The starting design was a 93-residue helical minibinder that lay against a colicin D domain-containing protein from Mycobacterium persicum, mainly through the binder's second helix.

Target sequence: MERKYYHAKDFGVTDSRGRAGFDAFDRAVKQVVNDPATMHIQGTYRGQPAIIDYNPKSGLCVIQTPDGRFISGWRLNYEQAAYVLNEGKLGGD

Starting binder sequence: SIEEYFERAAEETKELFLRYIDIDPDDPKEVEFYYQLFYAVARRRAKMLLRKELGIDPDEIGFNEEEIRLLKKIAKRYFKKLIKKAKEKKEAQ

Folding the sequences together gives this model.
């Protein structure tokens, strides 16, 4: 969470960097992952196996290790979303 | 022909959206958002079909102005079919 907090604004988190902000970011990430509209795609991130959780209604994406540990997340542009939806890939091959 | 690849790409994108994406056909902002996503997905799909069939790297494929116009026309036609099905589903509740 802390290393990726610069993405928190995409998830609607505007708190200052700190405990409250990290907790809000963690909750927002979990809301995306648990949203029924979110697709859970077994693919790759930077060429490594990953679960890509993509919500087509918000454009938000969460990237997890195959065992469910948070890696990163942000709002995808249309080209990134097309790459995920067609190839299951983000951040390079 | 290039048109045949565009037709296949748009049809496959329509089937993907029908399976995984629930569009409210009565929300014009949502419809516009999903049209832009649909076009981006179909455009990437067309490039992938060209790689599979002709061995051309999708990241090196560029479409000229005439091809872009044709792809947009075809994508819009299949997206309208998708919206028509969404309206029928909503009315058949």
């Amino acid at each position: 969470m802390e290393r990726k907090y610069y993405h928190a604004k995409d998830f609607g988190v505007t708190d200052s960097r700190g405990r409250a902000g990290f907790d809000a970011f963690d909750r927002a990430v979990k809301q995306v992952v648990n949203d029924p509209a979110t697709m859970h795609i077994q693919g790759t991130y930077r060429g490594q196996p990953a679960i890509i959780d993509y919500n087509p209604k918000s454009g938000l994406c969460v990237i997890q290790t195959p065992d469910g540990r948070f890696i990163s997340g942000w709002r995808l542009n249309y080209e990134q979303a097309a790459y995920v939806l067609n190839e299951g890939k983000l951040g390079g091959d | 022909s290039i048109e045949e690849y565009f037709e296949r790409a748009a049809e496959e994108t329509k089937e993907l959206f029908l399976r995984y994406i629930d569009i409210d056909p009565d929300d014009p902002k949502e419809v516009e958002f999903y049209y832009q996503l649909f076009y981006a997905v179909a455009r990437r799909r067309a490039k992938m079909l060209l790689r599979k069939e002709l061995g051309i790297d999708p990241d090196e494929i560029g479409f000229n102005e005439e091809e872009i116009r044709l792809l947009k026309k075809i994508a819009k036609r299949y997206f309208k079919k998708l919206i028509k099905k969404a309206k029928e589903k909503k009315e058949a509740q």

Along that helix, Phe33, Gln36, Leu37 and Ala40 gathered around target Tyr78, while Leu37 and Val41 covered target Leu85. Farther on, binder Arg44, Arg45 and Met48 met the helical stretch bearing target Asn86 and Glu87. Binder Ile21, Asp22, Glu30 and Tyr34 engaged a target loop at Pro56 and Lys57, and binder Tyr20 rested on Met39 in a target strand. All structures and binding outcomes described here were computed, not measured.

## Step 1: positions 44, 48 and 59

Arg44→Gln, Met48→Leu and Asp59→Lys together increased predicted affinity and were carried forward. Gln44 gave up arginine's salt bridge to target Glu87 but hydrogen-bonded to target Asn86 and the backbone of target Tyr83. Leu48 kept methionine's packing partners, and loop position 59 made no lasting target contact. No single substitution could be credited.

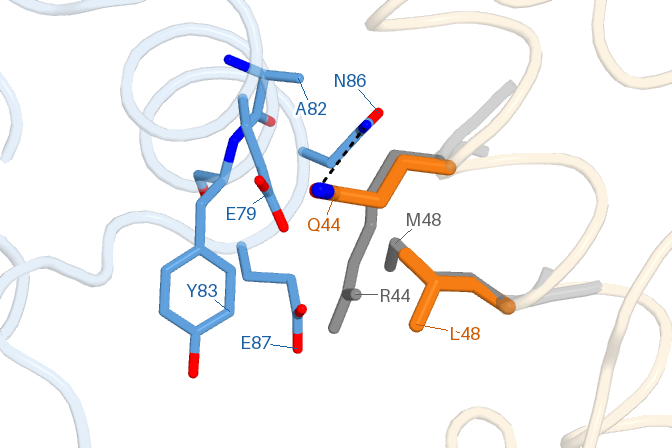
Arg44→Gln and Met48→Leu near target Tyr83, Asn86 and Glu87, with old side chains gray, new ones orange and target residues blue. The close-ups each come from a single predicted structure, whose polar contacts are dashed; the text follows the consensus of the predictions, so the two can differ.

## Step 2: position 45

Arg45→Ala was computed to be unfavorable relative to the best design so far. Alanine's methyl group could not replace arginine's hydrogen bond to target Asn86, and binder Gln44 lost its bond there too. A new salt bridge from binder Arg51 to target Glu87 apparently did not compensate.

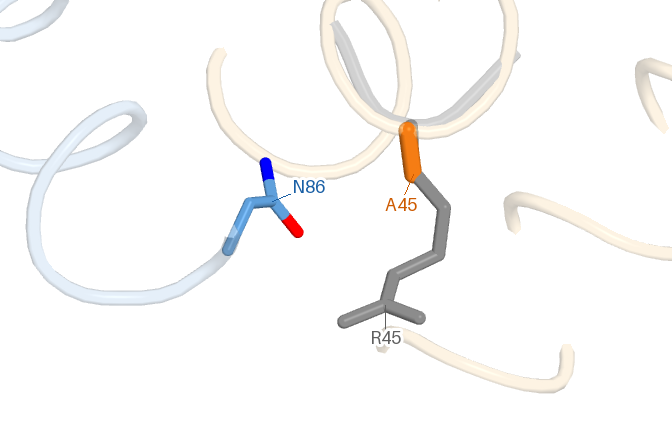
Arg45→Ala beside target Asn86.

## Step 3: position 48

Predicted affinity decreased with Leu48→Asp. Leucine had lain against target Asn86 and Glu87, whereas aspartate brought a negative charge close to that glutamate, probably exchanging useful packing for repulsion.

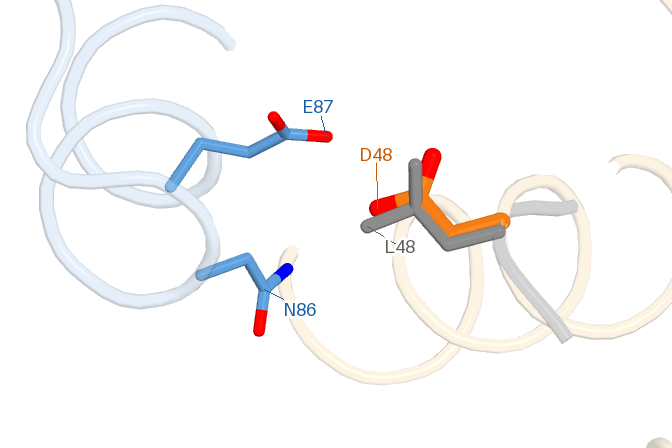
Leu48→Asp beside target Asn86 and Glu87.

## Step 4: position 36

Gln36→Lys left predicted affinity about the same and was not kept. Both side chains leaned on target Tyr78. Binder Gln44 lost its hydrogen bond to target Asn86, which suggested that this bond was dispensable.

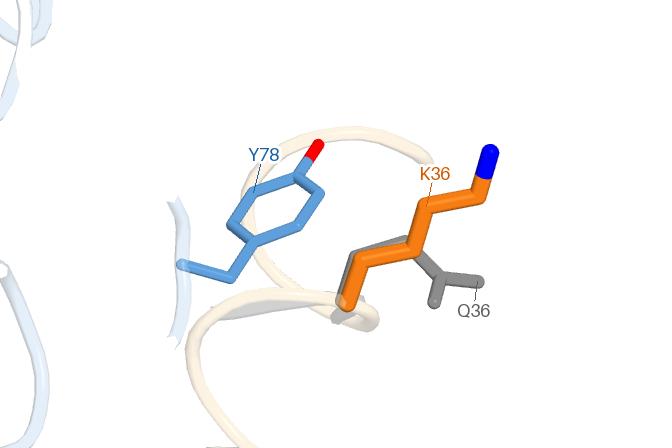
Gln36→Lys next to target Tyr78.

## Step 5: positions 16 and 37

The pair Leu16→Ile and Leu37→Met decreased predicted affinity. Position 16, in the first helix, only grazed the target either way. Met37 still reached target Tyr78 but no longer target Leu85, so branched leucine may have fitted better between them, although that substitution was not tested alone.

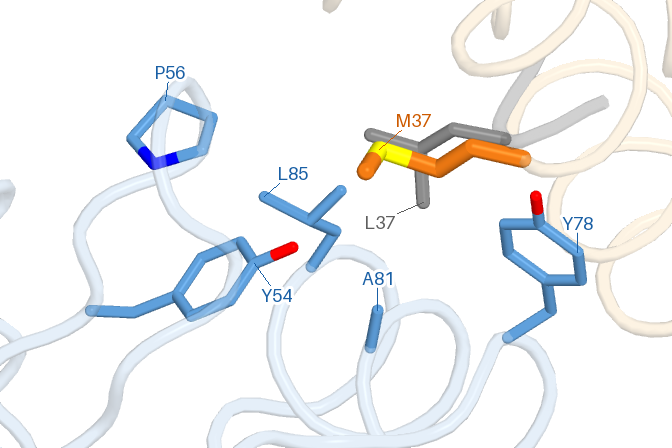
Leu37→Met among target Pro56, Tyr78 and Leu85.

## Step 6: position 21

Ile21→Ala was computed to be unfavorable. In this binder loop, isoleucine had covered target Pro56, while alanine merely brushed target Met39. Binder Phe33 picked up contact with the proline, but binder Tyr34 lost a hydrogen bond to its backbone. The loop seemed to need the larger hydrophobic side chain.

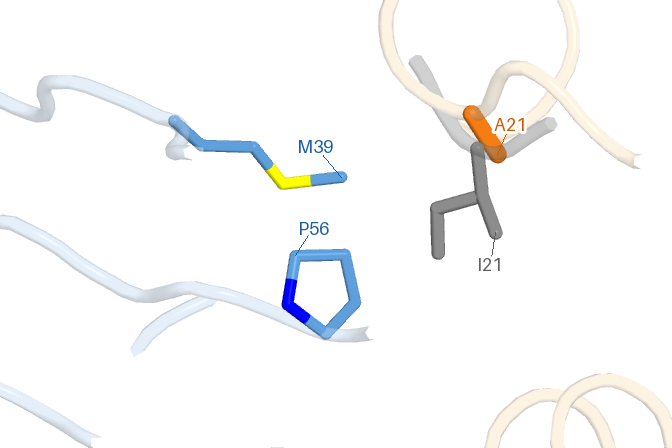
Ile21→Ala with target Met39 and Pro56.

## Step 7: positions 20, 41 and 45

Combining Tyr20→Gln, Val41→Ala and Arg45→Phe sharply decreased predicted affinity. The binder could not be placed reliably, so no new contacts could be read. The original residues had supplied packing against target Met39, Ala82 and Leu85 and hydrogen bonding to target Asn86; disturbing all three sites was plausibly too much.

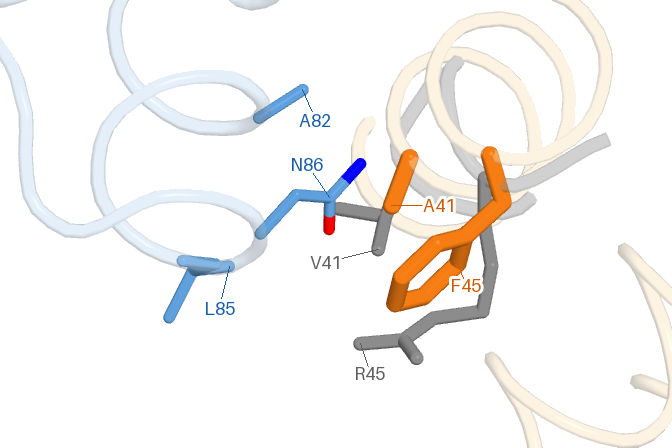
Val41→Ala and Arg45→Phe with target Ala82, Leu85 and Asn86.

## Step 8: position 44

Gln44→Asn was computed to be roughly neutral, so glutamine stayed. The shorter amide lost contact with target Tyr83, yet still touched target Ala82 and hydrogen-bonded to target Asn86. Either uncharged amide appeared to suit this spot.

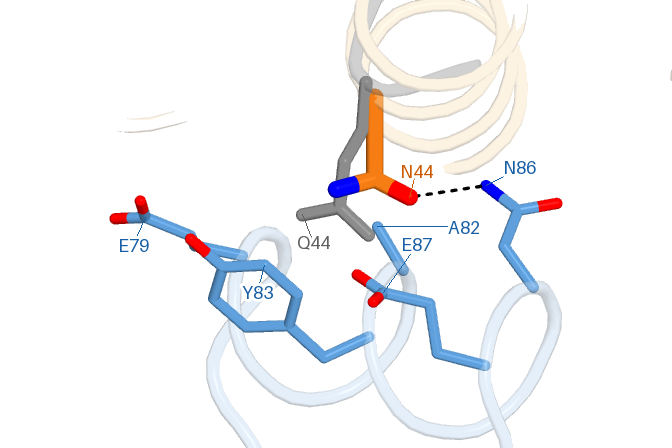
Gln44→Asn near target Ala82, Tyr83 and Asn86.

## Step 9: position 34

Tyr34→Phe increased predicted affinity and joined the best design so far. Tyrosine had hydrogen-bonded to the backbone of target Pro56 and Lys57; phenylalanine simply packed against both. Perhaps those bonds had not repaid the cost of stripping water from the hydroxyl. Binder Gln44 also switched a hydrogen bond from target Asn86 to the backbone of target Glu79.

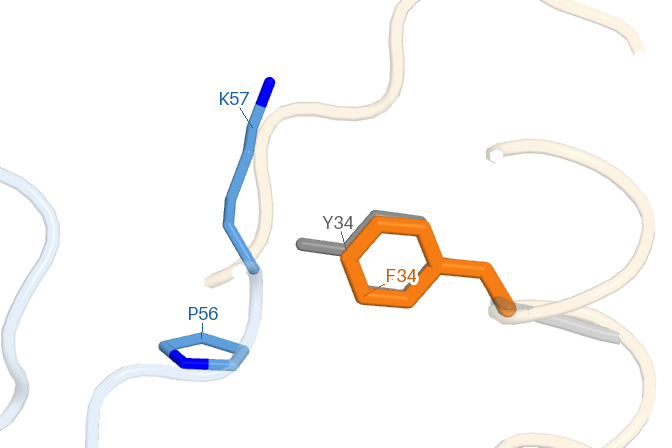
Tyr34→Phe beside target Pro56 and Lys57.

## Step 10: position 22

With Asp22→His, predicted affinity was essentially unchanged, and aspartate was retained. This loop position lost its backbone hydrogen bond to target Lys57, while binder Gln44 shifted from target Glu79 back to Asn86. The lost bond was either minor or offset.

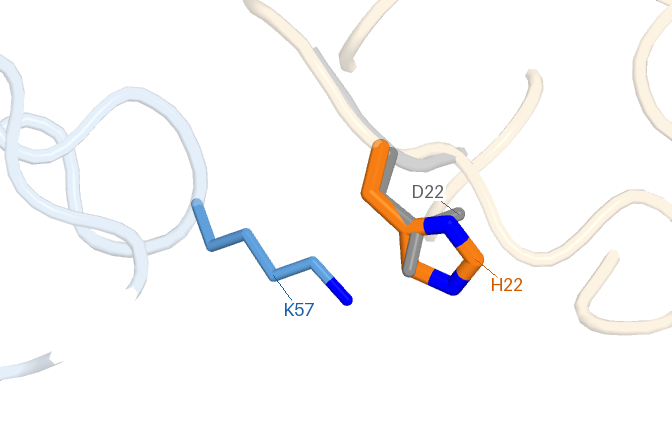
Asp22→His near target Lys57.

## Step 11: positions 33 and 37

Phe33→Gln with Leu37→Ala was computed to be strongly unfavorable. Gln33 gained a hydrogen bond to target Tyr78, but Ala37 hardly reached that ring and lost target Leu85. Binder Phe17 and Tyr20 gained contacts, while binder Ile21 left target Pro56 and binder Glu30 lost its salt bridge to target Lys57. Removing leucine's central bulk may have rearranged the interface, though the two effects were not separated.

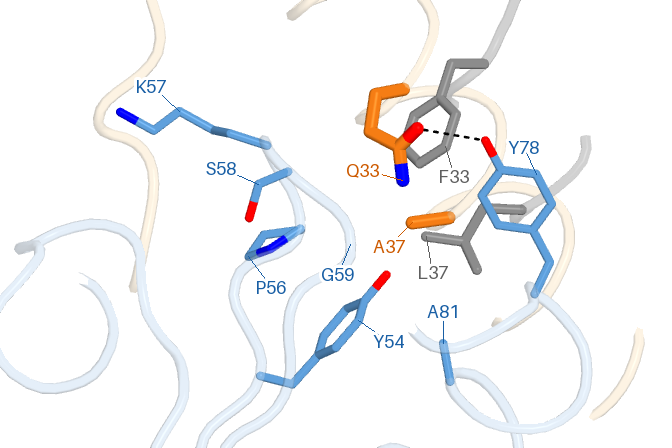
Phe33→Gln and Leu37→Ala among target Pro56, Lys57 and Tyr78.

## Step 12: positions 33, 34 and 37

A large decrease in predicted affinity followed Phe33→Tyr, Phe34→Ile and Leu37→Lys, and no trustworthy binding arrangement emerged. A charge where leucine had met target Tyr78 and Leu85 was one likely difficulty; losing the ring against target Pro56 was another.

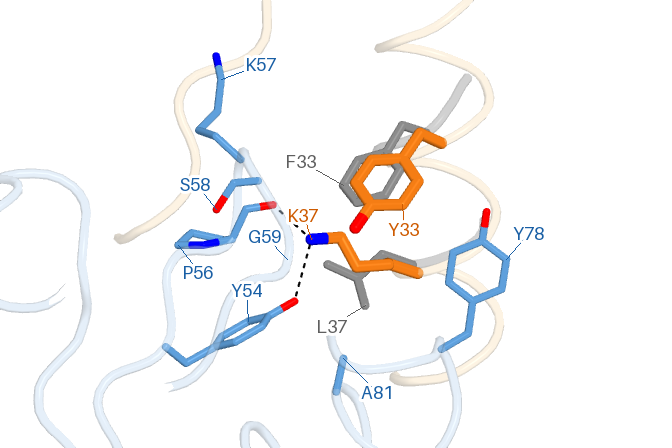
Leu37→Lys and Phe33→Tyr with target Pro56, Lys57 and Tyr78.

## Step 13: positions 44 and 60

Gln44→Glu and Glu60→Asp decreased predicted affinity. Loop position 60 had no persistent target contact in either form. Glu44 still touched target Ala82, but lost the hydrogen bonds to the backbone of target Glu79 and Tyr83 and sat near that glutamate's charge. Replacing a hydrogen-bond donor with a repelled acid was the likelier cause.

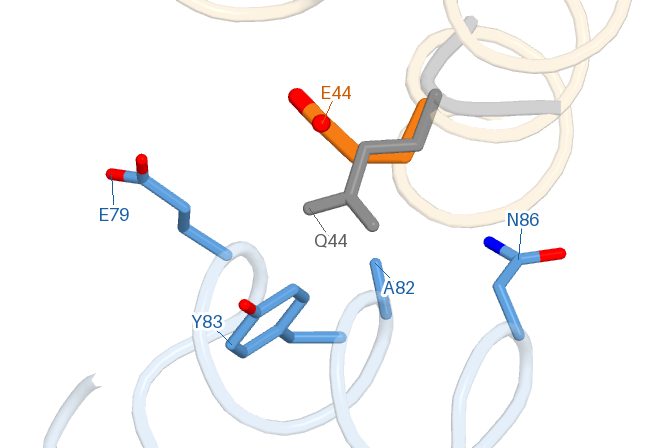
Gln44→Glu near target Glu79, Ala82 and Tyr83.

## Step 14: positions 16, 34 and 37

Together, Leu16→Tyr, Phe34→Leu and Leu37→Phe were computed to be highly unfavorable. The complex was too uncertain for contacts to explain why. Two new rings might have crowded target Leu85, which both original leucines had bordered.

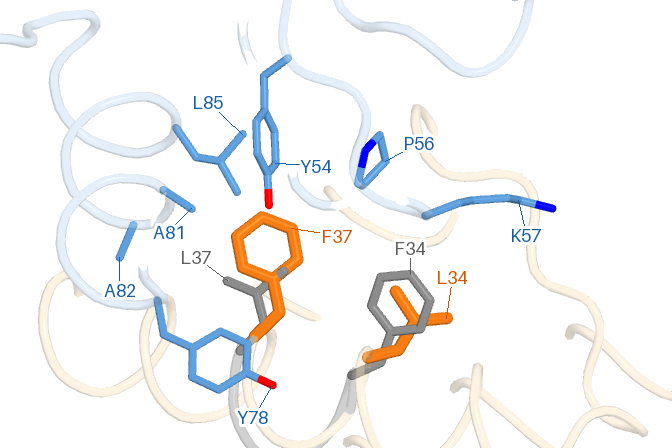
Leu37→Phe and Phe34→Leu with target Pro56, Tyr78 and Leu85.

## Step 15: position 45

Arg45→Gln alone greatly decreased predicted affinity. Although glutamine can form hydrogen bonds, it scarcely reached target Asn86, and binder Leu48 also lost its packing there. As with alanine, the result suggested that arginine's reach mattered.

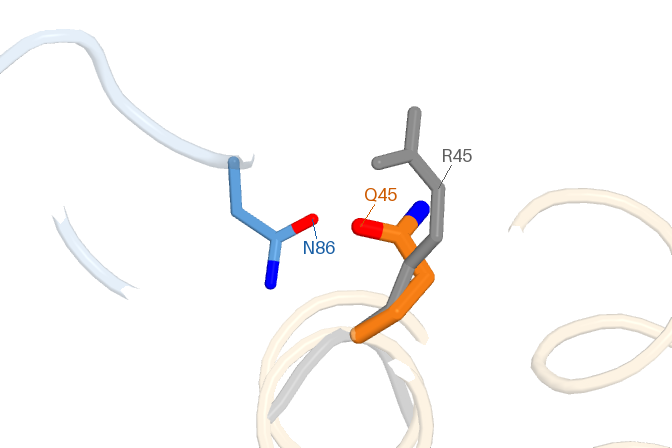
Arg45→Gln beside target Asn86.

## Step 16: position 36

Gln36→Asn made no clear difference to predicted affinity and was set aside. Like glutamine and lysine, asparagine rested on target Tyr78, pointing to a position tolerant of different lengths.

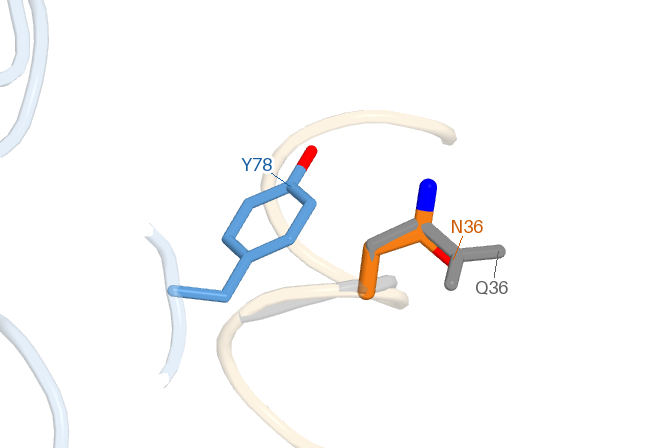
Gln36→Asn next to target Tyr78.

## Step 17: positions 22, 48 and 51

Predicted affinity decreased steeply with Asp22→Gln, Leu48→Tyr and Arg51→Glu. Position 22 lost its backbone bond to target Lys57, Tyr48 did not maintain leucine's packing, and position 51 lost a faint contact with target Glu87. Since the first loss had been tolerated in step 10, the two second-helix substitutions were the stronger suspects.

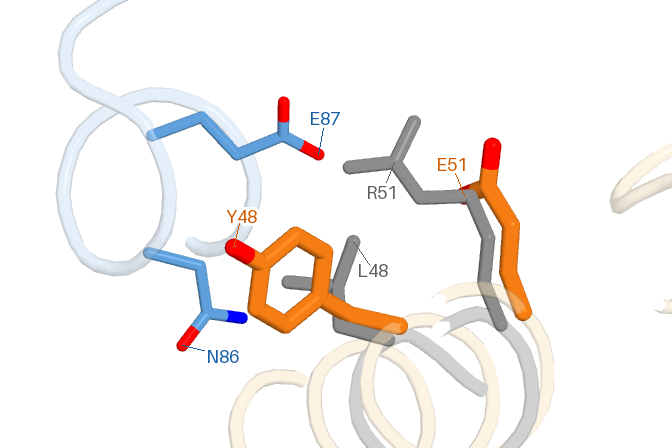
Leu48→Tyr and Arg51→Glu with target Asn86 and Glu87.

## Step 18: positions 34, 45 and 48

Phe34→Met, Arg45→Met and Leu48→Glu were computed to be very unfavorable as a set. Met34 preserved the packing against target Pro56 and Lys57. However, Met45 lost the hydrogen bond to target Asn86, and Glu48 put a like charge beside target Glu87, echoing the probable problems of steps 2 and 3.

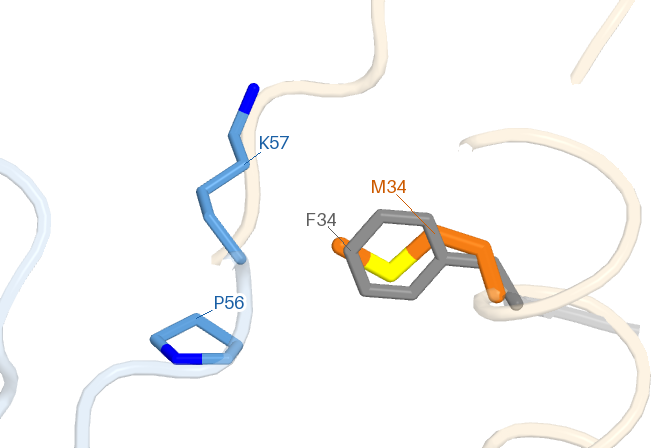
Phe34→Met beside target Pro56 and Lys57.

## Step 19: positions 33 and 75

Phe33→His and Ala75→Val increased predicted affinity, and both were kept. Histidine preserved ring packing against target Tyr78, added contact with target Lys57, and hydrogen-bonded to both that tyrosine and the backbone of target Pro56. Position 75, in the third helix, made no sustained target contact. A polar ring linking the target's loop and helix was thus the more plausible explanation, though it was not isolated.

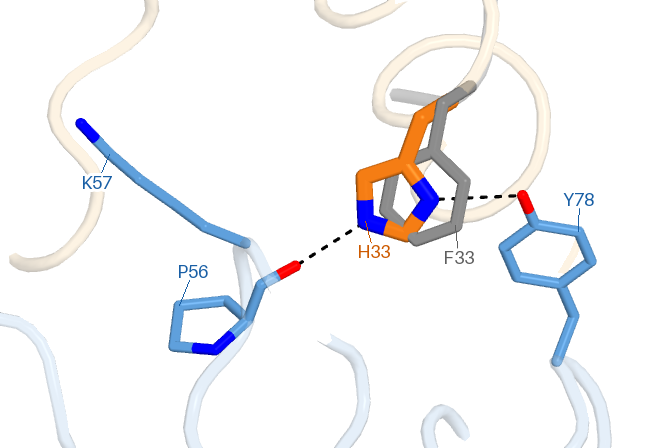
Phe33→His among target Pro56, Lys57 and Tyr78.

## The resulting design

The best design overall carried Phe33→His, Tyr34→Phe, Arg44→Gln, Met48→Leu, Asp59→Lys and Ala75→Val. Its predicted affinity was far above that of the start, and its interface was modelled with confidence.

Final binder sequence: SIEEYFERAAEETKELFLRYIDIDPDDPKEVEHFYQLFYAVARQRAKLLLRKELGIDPKEIGFNEEEIRLLKKIVKRYFKKLIKKAKEKKEAQ

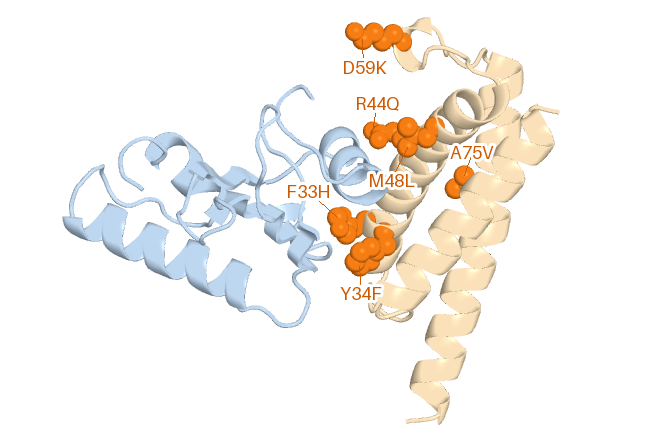
The final complex, with the target pale blue, the binder pale orange and side chains that differ from the start as orange spheres.

## What this target wants

The predictions favored a hydrophobic center with polar contacts around it. Binder Leu37 spanned target Tyr78 and Leu85, supported by binder Ala40 and Val41; every design replacing that leucine fared worse, though always with other substitutions present. At the target's Pro56 loop, the favored binder residues were a bulky aliphatic Ile21, a nonpolar aromatic Phe34 and probably a hydrogen-bonding His33. Binder Tyr20 continued to cover target Met39.

Near target Asn86, the predictions favored a neutral amide at binder position 44, a long arginine donor at 45 and leucine at 48. Binder positions 22 and 36 tolerated the single substitutions tried. The computed outcomes argued against shortening binder Ile21 or Arg45, and against acidic side chains at 44 or 48, where they faced target Glu79 and Glu87.